User: The surface to be covered lies on an M67 family metallopeptidase from Cohnella. One helix offers a greasy face with an arginine at its near end, and a loop adds valine, proline and tryptophan before ending in a glutamate. A short strand with a histidine lies close by.
Target sequence: MSNVMSVKLAQQMNNDLIAACRSRLPQEACGVIYGKKSESGETLIPDGFSLVRNVSSSANDSFAFDRNDWIAACYEAQKNQRHIVGVFHSHPAGTCAPSVRDEQALVPWESYWIVGFAGPHPNTAVFKHTGDEWIPLPLTCVP
The binder is a 65-residue minibinder.
Starting design: MKIINFNKKMSKKELLKKLKEIKKEEEKEGADVAFLREKDEKGDIVVLVFILIKNDLYVLRFIEE

Folding the sequences together gives this model.
């Protein structure tokens, strides 16, 4: 299973991710997270993201990746020697907690990123999934 | 891009276990593993496993029942 125990996230990347997700409201935004792991594998070090078009027929409360955008992201990662370390999506009217729909669509990503827009300001949360439960990964935002 | 099709439908639980095994084995060999879950033209739920290693991209296709 994933050995990741925490995430070291640049504040500017978090700001950019939230802004990207906000630009898609009232639809769920989704996409890929690029990054690497520390030598021990315990710290996730994200270094960017790419939006993937949400082609869900119910895009305000679900997401489905556009296959062409997905394939392009995979090729760009490979070409630039970046690694896809997770996926993200947003909850336009919800918190950053995983939903029942998120559980039903589970595949074993290293990390799952959720940007929630419920309340006065948006929040980003990152999780891993053991197969039985979601485990929040502590975020350390750095300048 | 080479796609290998696994036509036997698998339960969600069986598939999740299989995907975890593939991820573990491929990452041990230095690959990155990415997943795409989608509905195909027939309405079946499929999971594509993208295996990225040394500028190569391989795809495994599974069907979830």
């Amino acid at each position: 299973m994933s050995n990741v125990m925490s995430v070291k996230l640049a504040q500017q990347m978090n700001n950019d991710l939230i802004a990207a997700c906000r630009s898609r409201l009232p639809q769920e935004a989704c996409g890929v997270i690029y990054g690497k792991k520390s030598e021990s594998g315990e710290t996730l070090i994200p270094d960017g993201f790419s939006l993937v078009r949400n082609v869900s027929s119910s895009a305000n409360d679900s997401f489905a990746f556009d296959r062409n955008d997905w394939i392009a992201a995979c090729y760009e990662a490979q070409k630039n020697q970046r690694h896809i370390v997770g996926v993200f999506h947003s909850h336009p009217a919800g918190t950053c907690a995983p939903s029942v729909r998120d559980e039903q669509a589970l595949v074993p990503w290293e990390s799952y990123w959720i940007v929630g827009f419920a309340g006065p300001h948006p929040n980003t949360a990152v999780f891993k999934h053991t197969g039985d439960e979601w485990i929040p990964l502590p975020l350390t935002c750095v300048p | 891009m080479k796609i290998i099709n696994f036509n036997k439908k698998m339960s969600k639980k069986e598939l999740l276990k299989k995907l975890k095994e593939i991820k573990k084995e491929e990452e041990k060999e230095g690959a990155d593993v990415a997943f795409l879950r989608e509905k195909d033209e027939k309405g079946d739920i499929v999971v594509l496993v993208f295996i990225l290693i040394k500028n190569d991209l391989y795809v495994l296709r599974f069907i979830e029942e």
How does it sit there?

Model: Its first helix lies along the loop, with L16 and L19 on the target's V107 and P108 and K23 paired with E110. Its second strand runs past the target's W70 and W109, where E38 pairs with R67. F50 and L52, on the third strand, cover W70, I71, C74 and Q78. No measured affinities support any of this: the structures and the outcomes alike are computed, and whether any version really binds is unknown.

User: Step 1 is L19Y with R37Y. L19 is on the helix against the target's P108, and R37 is on the second strand against A105 and V107. Is binding to the target worse or better with L19Y and R37Y?

Model: Worse, and by a large margin in the predictions. The model no longer settles on a placement for the complex, so there are no new contacts to read. Both positions take on a bulky aromatic ring, which may not fit, but the pair can't be separated here. The baseline stays as it was.

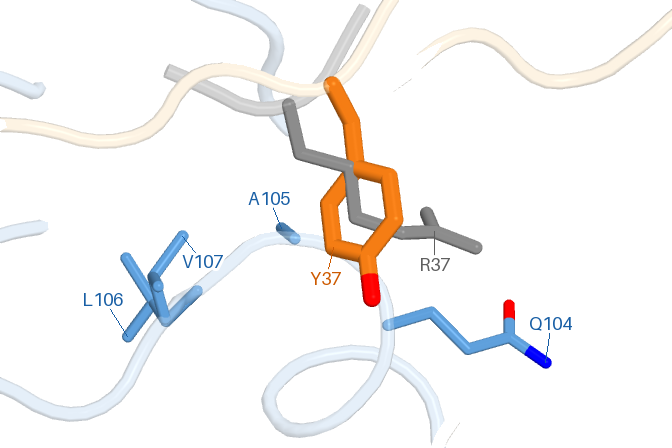
Close-up of R37Y near the target's Q104, A105, L106 and V107, with the old side chain in gray, the new one in orange and the target's residues in blue. In every panel, a dashed line is a polar contact in that particular model; the description keeps to bonds found in a majority of the models.

User: Step 2 combines D32A, A34G and N55G. D32 hydrogen-bonds to the target's H83, A34 packs against W70 and W109, and N55, in a loop, makes a backbone hydrogen bond to Q78. Would this variant outcompete the baseline?

Model: No, it would plausibly lose, by prediction. A32 finds no lasting partner, G34 only grazes the two tryptophans, and G55 touches Y75 lightly in place of the bond to Q78. V47 also leaves V107, though L52 gains Y75. Overall the interface thins, but which mutation is responsible can't be told. None is kept.

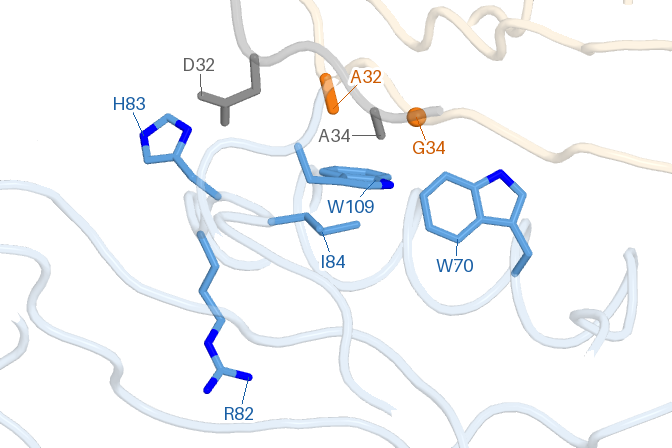
Close-up of A34G and D32A near the target's W70, R82, H83, I84 and W109.

User: Step 3 is F35Y alone. F35, on the second strand, packs against the target's V107, P108 and W109. Does F35Y sacrifice binding strength?

Model: No, predicted strength is preserved; the two look about equal. Y35 covers the same three residues, and L16 picks up L106. The likely reason is that tyrosine keeps the aromatic ring, while its added hydroxyl brings no clear gain or cost. The baseline remains F35.

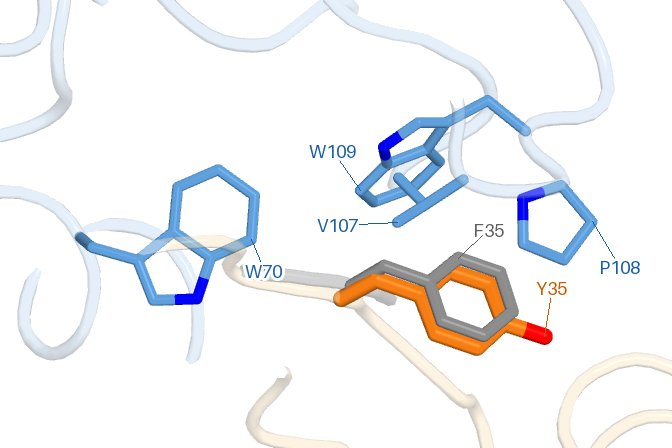
Close-up of F35Y near the target's W70, V107, P108 and W109.

User: Step 4 pairs L19I with F50Y. L19 still rests on the target's P108, and F50 on W70, I71 and C74. Is binding worse or better with these two?

Model: Worse, according to the predictions. I19 keeps P108, while Y50 keeps W70 and I71 but loses C74. R37's side chain gains a hydrogen bond to the backbone of Q104, and K12 stops packing on Q104. A polar hydroxyl in a greasy spot may be part of the cost, though L19I could contribute too. Neither is carried forward.

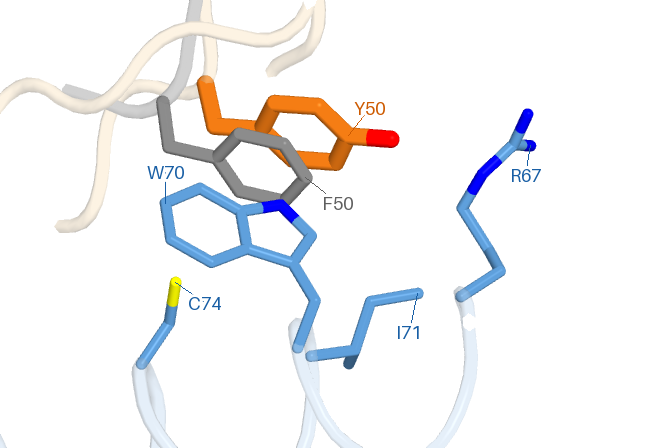
Close-up of F50Y near the target's R67, W70, I71 and C74.

User: Step 5 is A34G with L48M. A34 packs on the target's W70 and W109, and L48, on the third strand, touches R67 only lightly. Would this variant outcompete the baseline?

Model: Yes, plausibly it would; it is predicted to bind better. Oddly, the contacts don't explain why. G34 only brushes the tryptophans, M48 touches R67 as lightly as before, and K12 and V47 lose their packing on Q104 and V107. The credit belongs to the pair. Both mutations join the baseline.

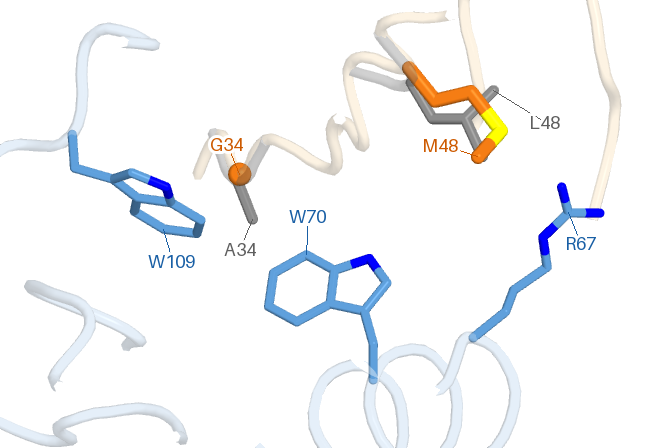
Close-up of A34G and L48M near the target's R67, W70 and W109.

User: Step 6 puts D32A, F35Y and R37P on that new baseline. D32 bonds to the target's H83, F35 covers V107, P108 and W109, and R37 packs on A105 and V107. Does this trio sacrifice binding strength?

Model: Yes, predicted strength is sacrificed. There are gains: A32 packs on A77 and Q78, K23 reaches the backbone of I84 and packs on W109, and E27 meets H83. Y35 holds its place. But P37 keeps only V107, K12 loses its hydrogen bond to the backbone of Q104, and L57 leaves Y75. Proline fits poorly within a strand and carries no charge, so R37P is a reasonable suspect, not a proven one. The baseline is unchanged.

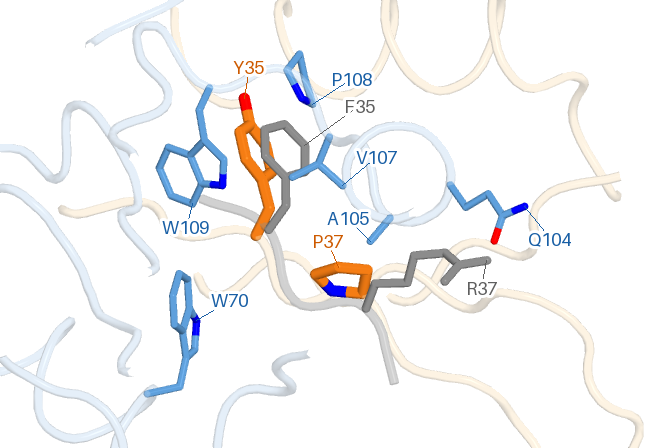
Close-up of F35Y and R37P near the target's W70, Q104, A105, V107, P108 and W109.

User: Step 7 is R37D with N55T. R37 packs on the target's A105 and V107, and N55 now touches Q78 only lightly. Is binding worse or better?

Model: Far worse, as predicted, with no dependable placement for the complex. Aspartate is shorter than arginine and opposite in charge, so it probably can't replace that long side chain. N55T came along, so the blame stays shared. Both are dropped.

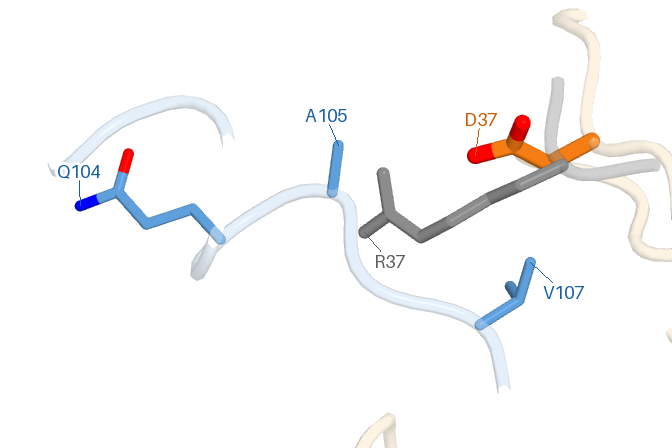
Close-up of R37D near the target's Q104, A105 and V107.

User: Step 8 is L19F alone. L19 now packs on both V107 and P108 of the target. Would L19F outcompete the baseline?

Model: No, it would plausibly lose, and the predicted drop is large. The model can't place the complex with confidence. As the only mutation, L19F carries the result itself. Phenylalanine is just as greasy as leucine, so the likelier problem is the size and shape of its ring. L19 stays.

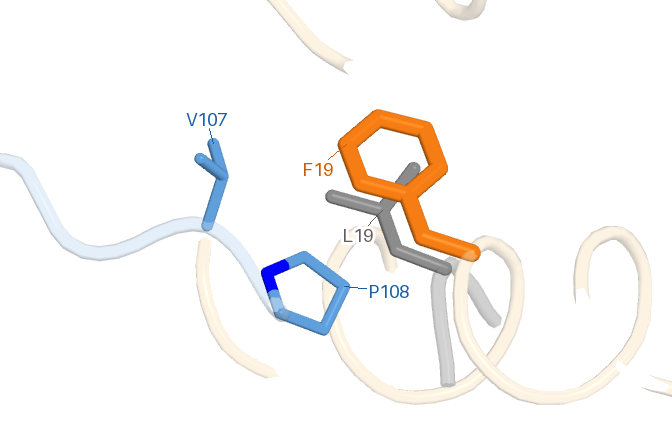
Close-up of L19F near the target's V107 and P108.

User: Step 9 joins V33M, L36S and R37L. V33 lightly touches the target's W109, L36 packs on F65, R67 and W70, and R37 on A105 and V107. Does the trio sacrifice binding strength?

Model: Yes, a great deal of it, by prediction, and again no trustworthy arrangement emerges. Serine is small and polar, a poor substitute for leucine against F65 and W70, while R37L removes a charge. Either could matter, and V33M can't be excluded. The baseline stands.

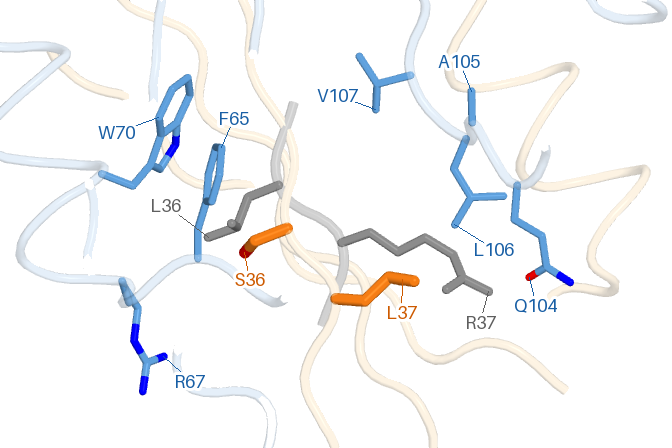
Close-up of R37L and L36S near the target's F65, R67, W70, Q104, A105, L106 and V107.

User: Step 10 is K39R, F50A and L52V. K39 has no steady contact, F50 packs on the target's W70 and I71, and L52 on C74 and Q78. Is binding worse or better?

Model: Better, in the predictions. R39 still contacts nothing steadily, A50 keeps W70, and V52 keeps C74 and Q78. Elsewhere M1 packs on I71, K12 returns to Q104, and F35 makes a backbone hydrogen bond to W70. Smaller side chains on the third strand may let the surfaces settle together, but the three aren't separated. All of them enter the baseline.

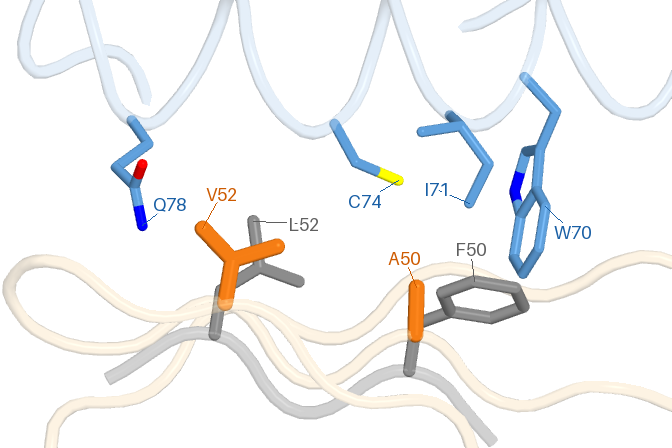
Close-up of L52V and F50A near the target's W70, I71, C74 and Q78.

User: Step 11 is D32A alone. D32 hydrogen-bonds to the target's H83 and packs on it. Would D32A outcompete the baseline?

Model: Yes, plausibly it would; binding is predicted to improve. A32 gives up H83 and packs on A77 and Q78. K23 now hydrogen-bonds to the backbone of I84 and packs on W109, and E27 packs on H83. M1, K12 and L19 lose some packing, on I71, Q104 and V107. A small, nonpolar residue probably suits A77 better than a charged one. D32A joins the baseline.

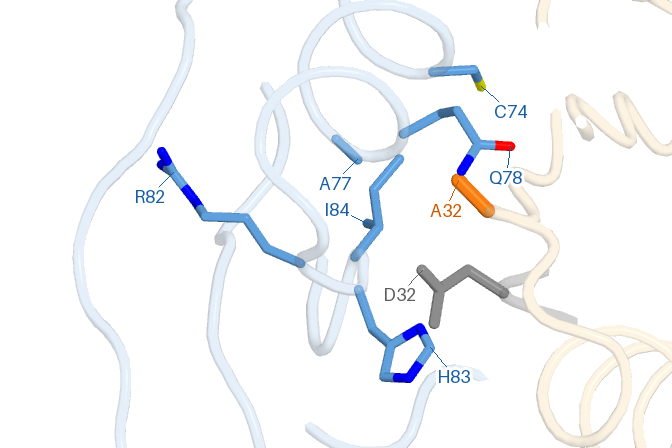
Close-up of D32A near the target's C74, A77, Q78, R82, H83 and I84.

User: Step 12 is K23M, E27L and L36Y. K23 bonds to the backbone of the target's I84, packs on W109 and pairs with E110. E27 packs on H83 but sits near E110, a like charge. L36 packs on F65, R67 and W70. Does this sacrifice binding strength?

Model: Yes, heavily, by prediction. Y36 keeps its packing and adds a side-chain hydrogen bond to the backbone of F65, and L27 still meets H83. M23, however, only skims P108 and E110. G30 loses its backbone bond to Q78, and R37 leaves A105. Methionine has no charge to pair with E110, a likely cost, though the three arrive together. None is kept.

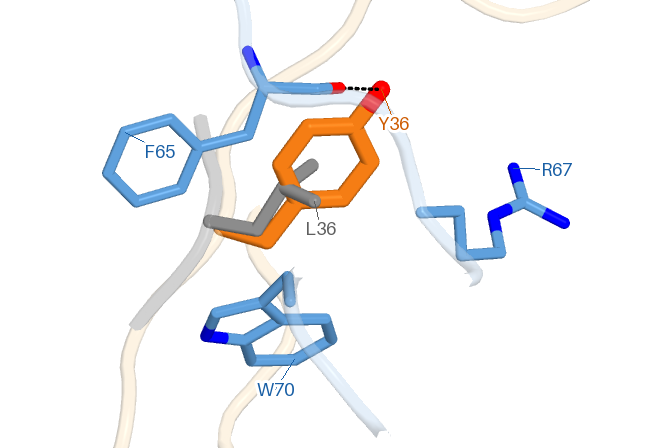
Close-up of L36Y near the target's F65, R67 and W70.

User: Step 13 is I3Y with M48L. I3, on the first strand, has no steady contact, and M48 now packs on the target's R67 and W70. Is binding worse or better?

Model: Neither; it is predicted to be about unchanged. Y3 still reaches nothing steadily, and L48 packs on the same two residues. Leucine and methionine are both flexible and nonpolar, so they may serve equally well here. The baseline keeps I3 and M48.

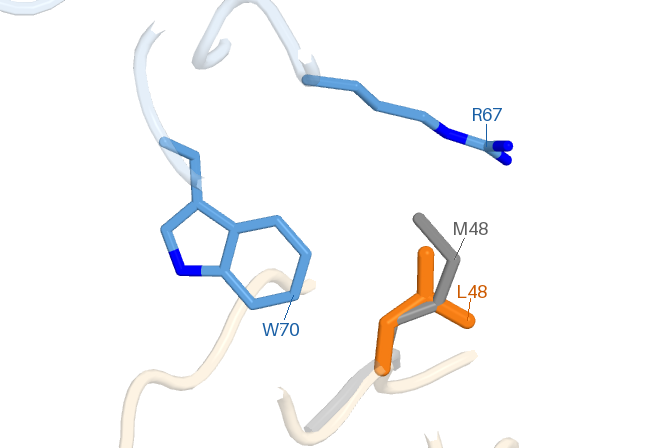
Close-up of M48L near the target's R67 and W70.

User: Step 14 is A31G with A50S. A31, in a loop, lightly touches the target's H83, and A50 packs on W70 and C74. Would this variant outcompete the baseline?

Model: No, it would plausibly lose, and by a wide predicted margin. G31 touches H83 as before, but S50 only grazes W70 and C74. G30's backbone bond to Q78 disappears, and R37 leaves A105. Serine's polar hydroxyl may be unwelcome in that greasy pocket, while glycine could loosen the loop. The two effects stay entangled, and both mutations are dropped.

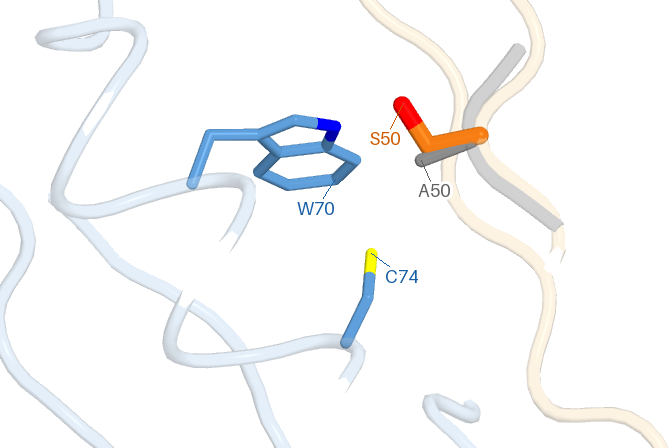
Close-up of A50S near the target's W70 and C74.

User: Step 15 is L19H with L36W. L19 packs on the target's P108, and L36 on F65, R67 and W70. Does this sacrifice binding strength?

Model: Yes, severely, according to the predictions, and the complex has no reliable placement. Histidine puts a polar ring where leucine was, and tryptophan is much bulkier than the leucine it replaces. Either might be enough, but the pair doesn't say which. The baseline holds.

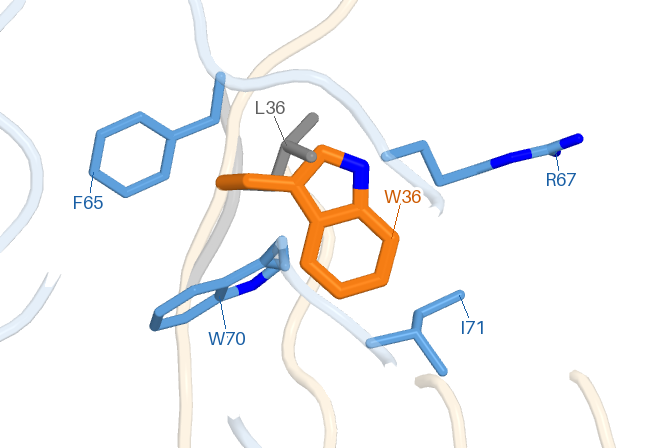
Close-up of L36W near the target's F65, R67, W70 and I71.

User: Step 16 is L36H, E38M and K54Q. L36 packs on the target's F65, R67 and W70, E38 forms a salt bridge with R67, and K54 lightly touches Q78. Is binding worse or better?

Model: Far worse, by prediction. H36 bonds through its side chain to the backbone of F65 and still packs on F65 and W70, but not on R67. M38 has no steady contact, and Q54 touches Q78 as lightly as before. Losing the charge pair with R67 is a likely cost, shared with the other changes. None is carried forward.

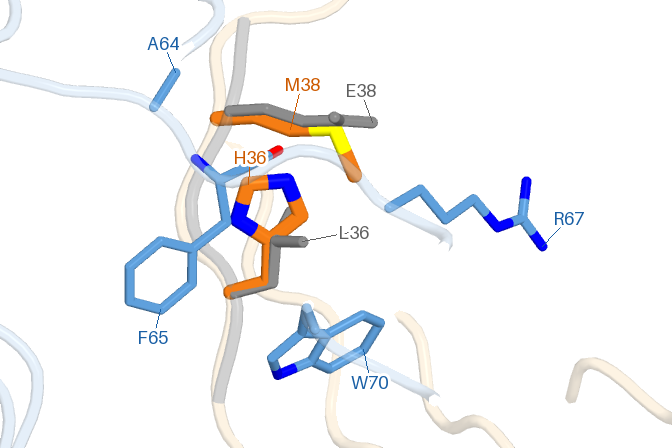
Close-up of L36H and E38M near the target's A64, F65, R67 and W70.

User: Which design is the best overall?

Model: The baseline set at step 11, carrying D32A, A34G, K39R, L48M, F50A and L52V. It is predicted to bind far better than the starting design.
Best design: MKIINFNKKMSKKELLKKLKEIKKEEEKEGAAVGFLRERDEKGDIVVMVAIVIKNDLYVLRFIEE

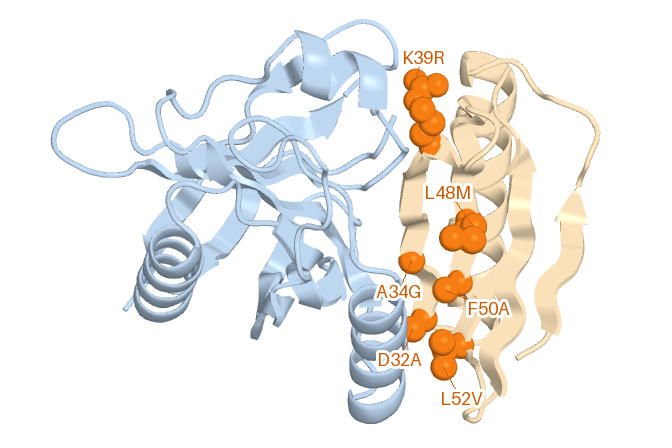
The whole complex, with the target in pale blue, the binder in pale orange and the side chains that differ from the start as orange spheres.

User: So what does this target want from a binder?

Model: The predictions favor leucine at position 19, against the target's P108. Phenylalanine fails there on its own, and tyrosine, histidine and isoleucine all appear in losing combinations. L36 also looks worth keeping over F65, R67 and W70: serine, tyrosine, tryptophan and histidine each lose there, though always with company. Position 35 wants an aromatic ring on V107, P108 and W109, and phenylalanine and tyrosine do equally well.

Charge matters at the edges. K23 faces E110 and E38 faces R67, and the variants that neutralize them fare far worse, again in combinations. R37 is best left as arginine, since every replacement tried sits in a losing set.

Facing the helix, small and nonpolar is favored: alanine at 32, shown alone, and probably alanine at 50 and valine at 52. Avoid adding a hydroxyl at 50, where both tyrosine and serine accompany losses. Position 48 accepts methionine or leucine. Glycine at 34 belongs to an improved pair, for reasons the contacts don't show.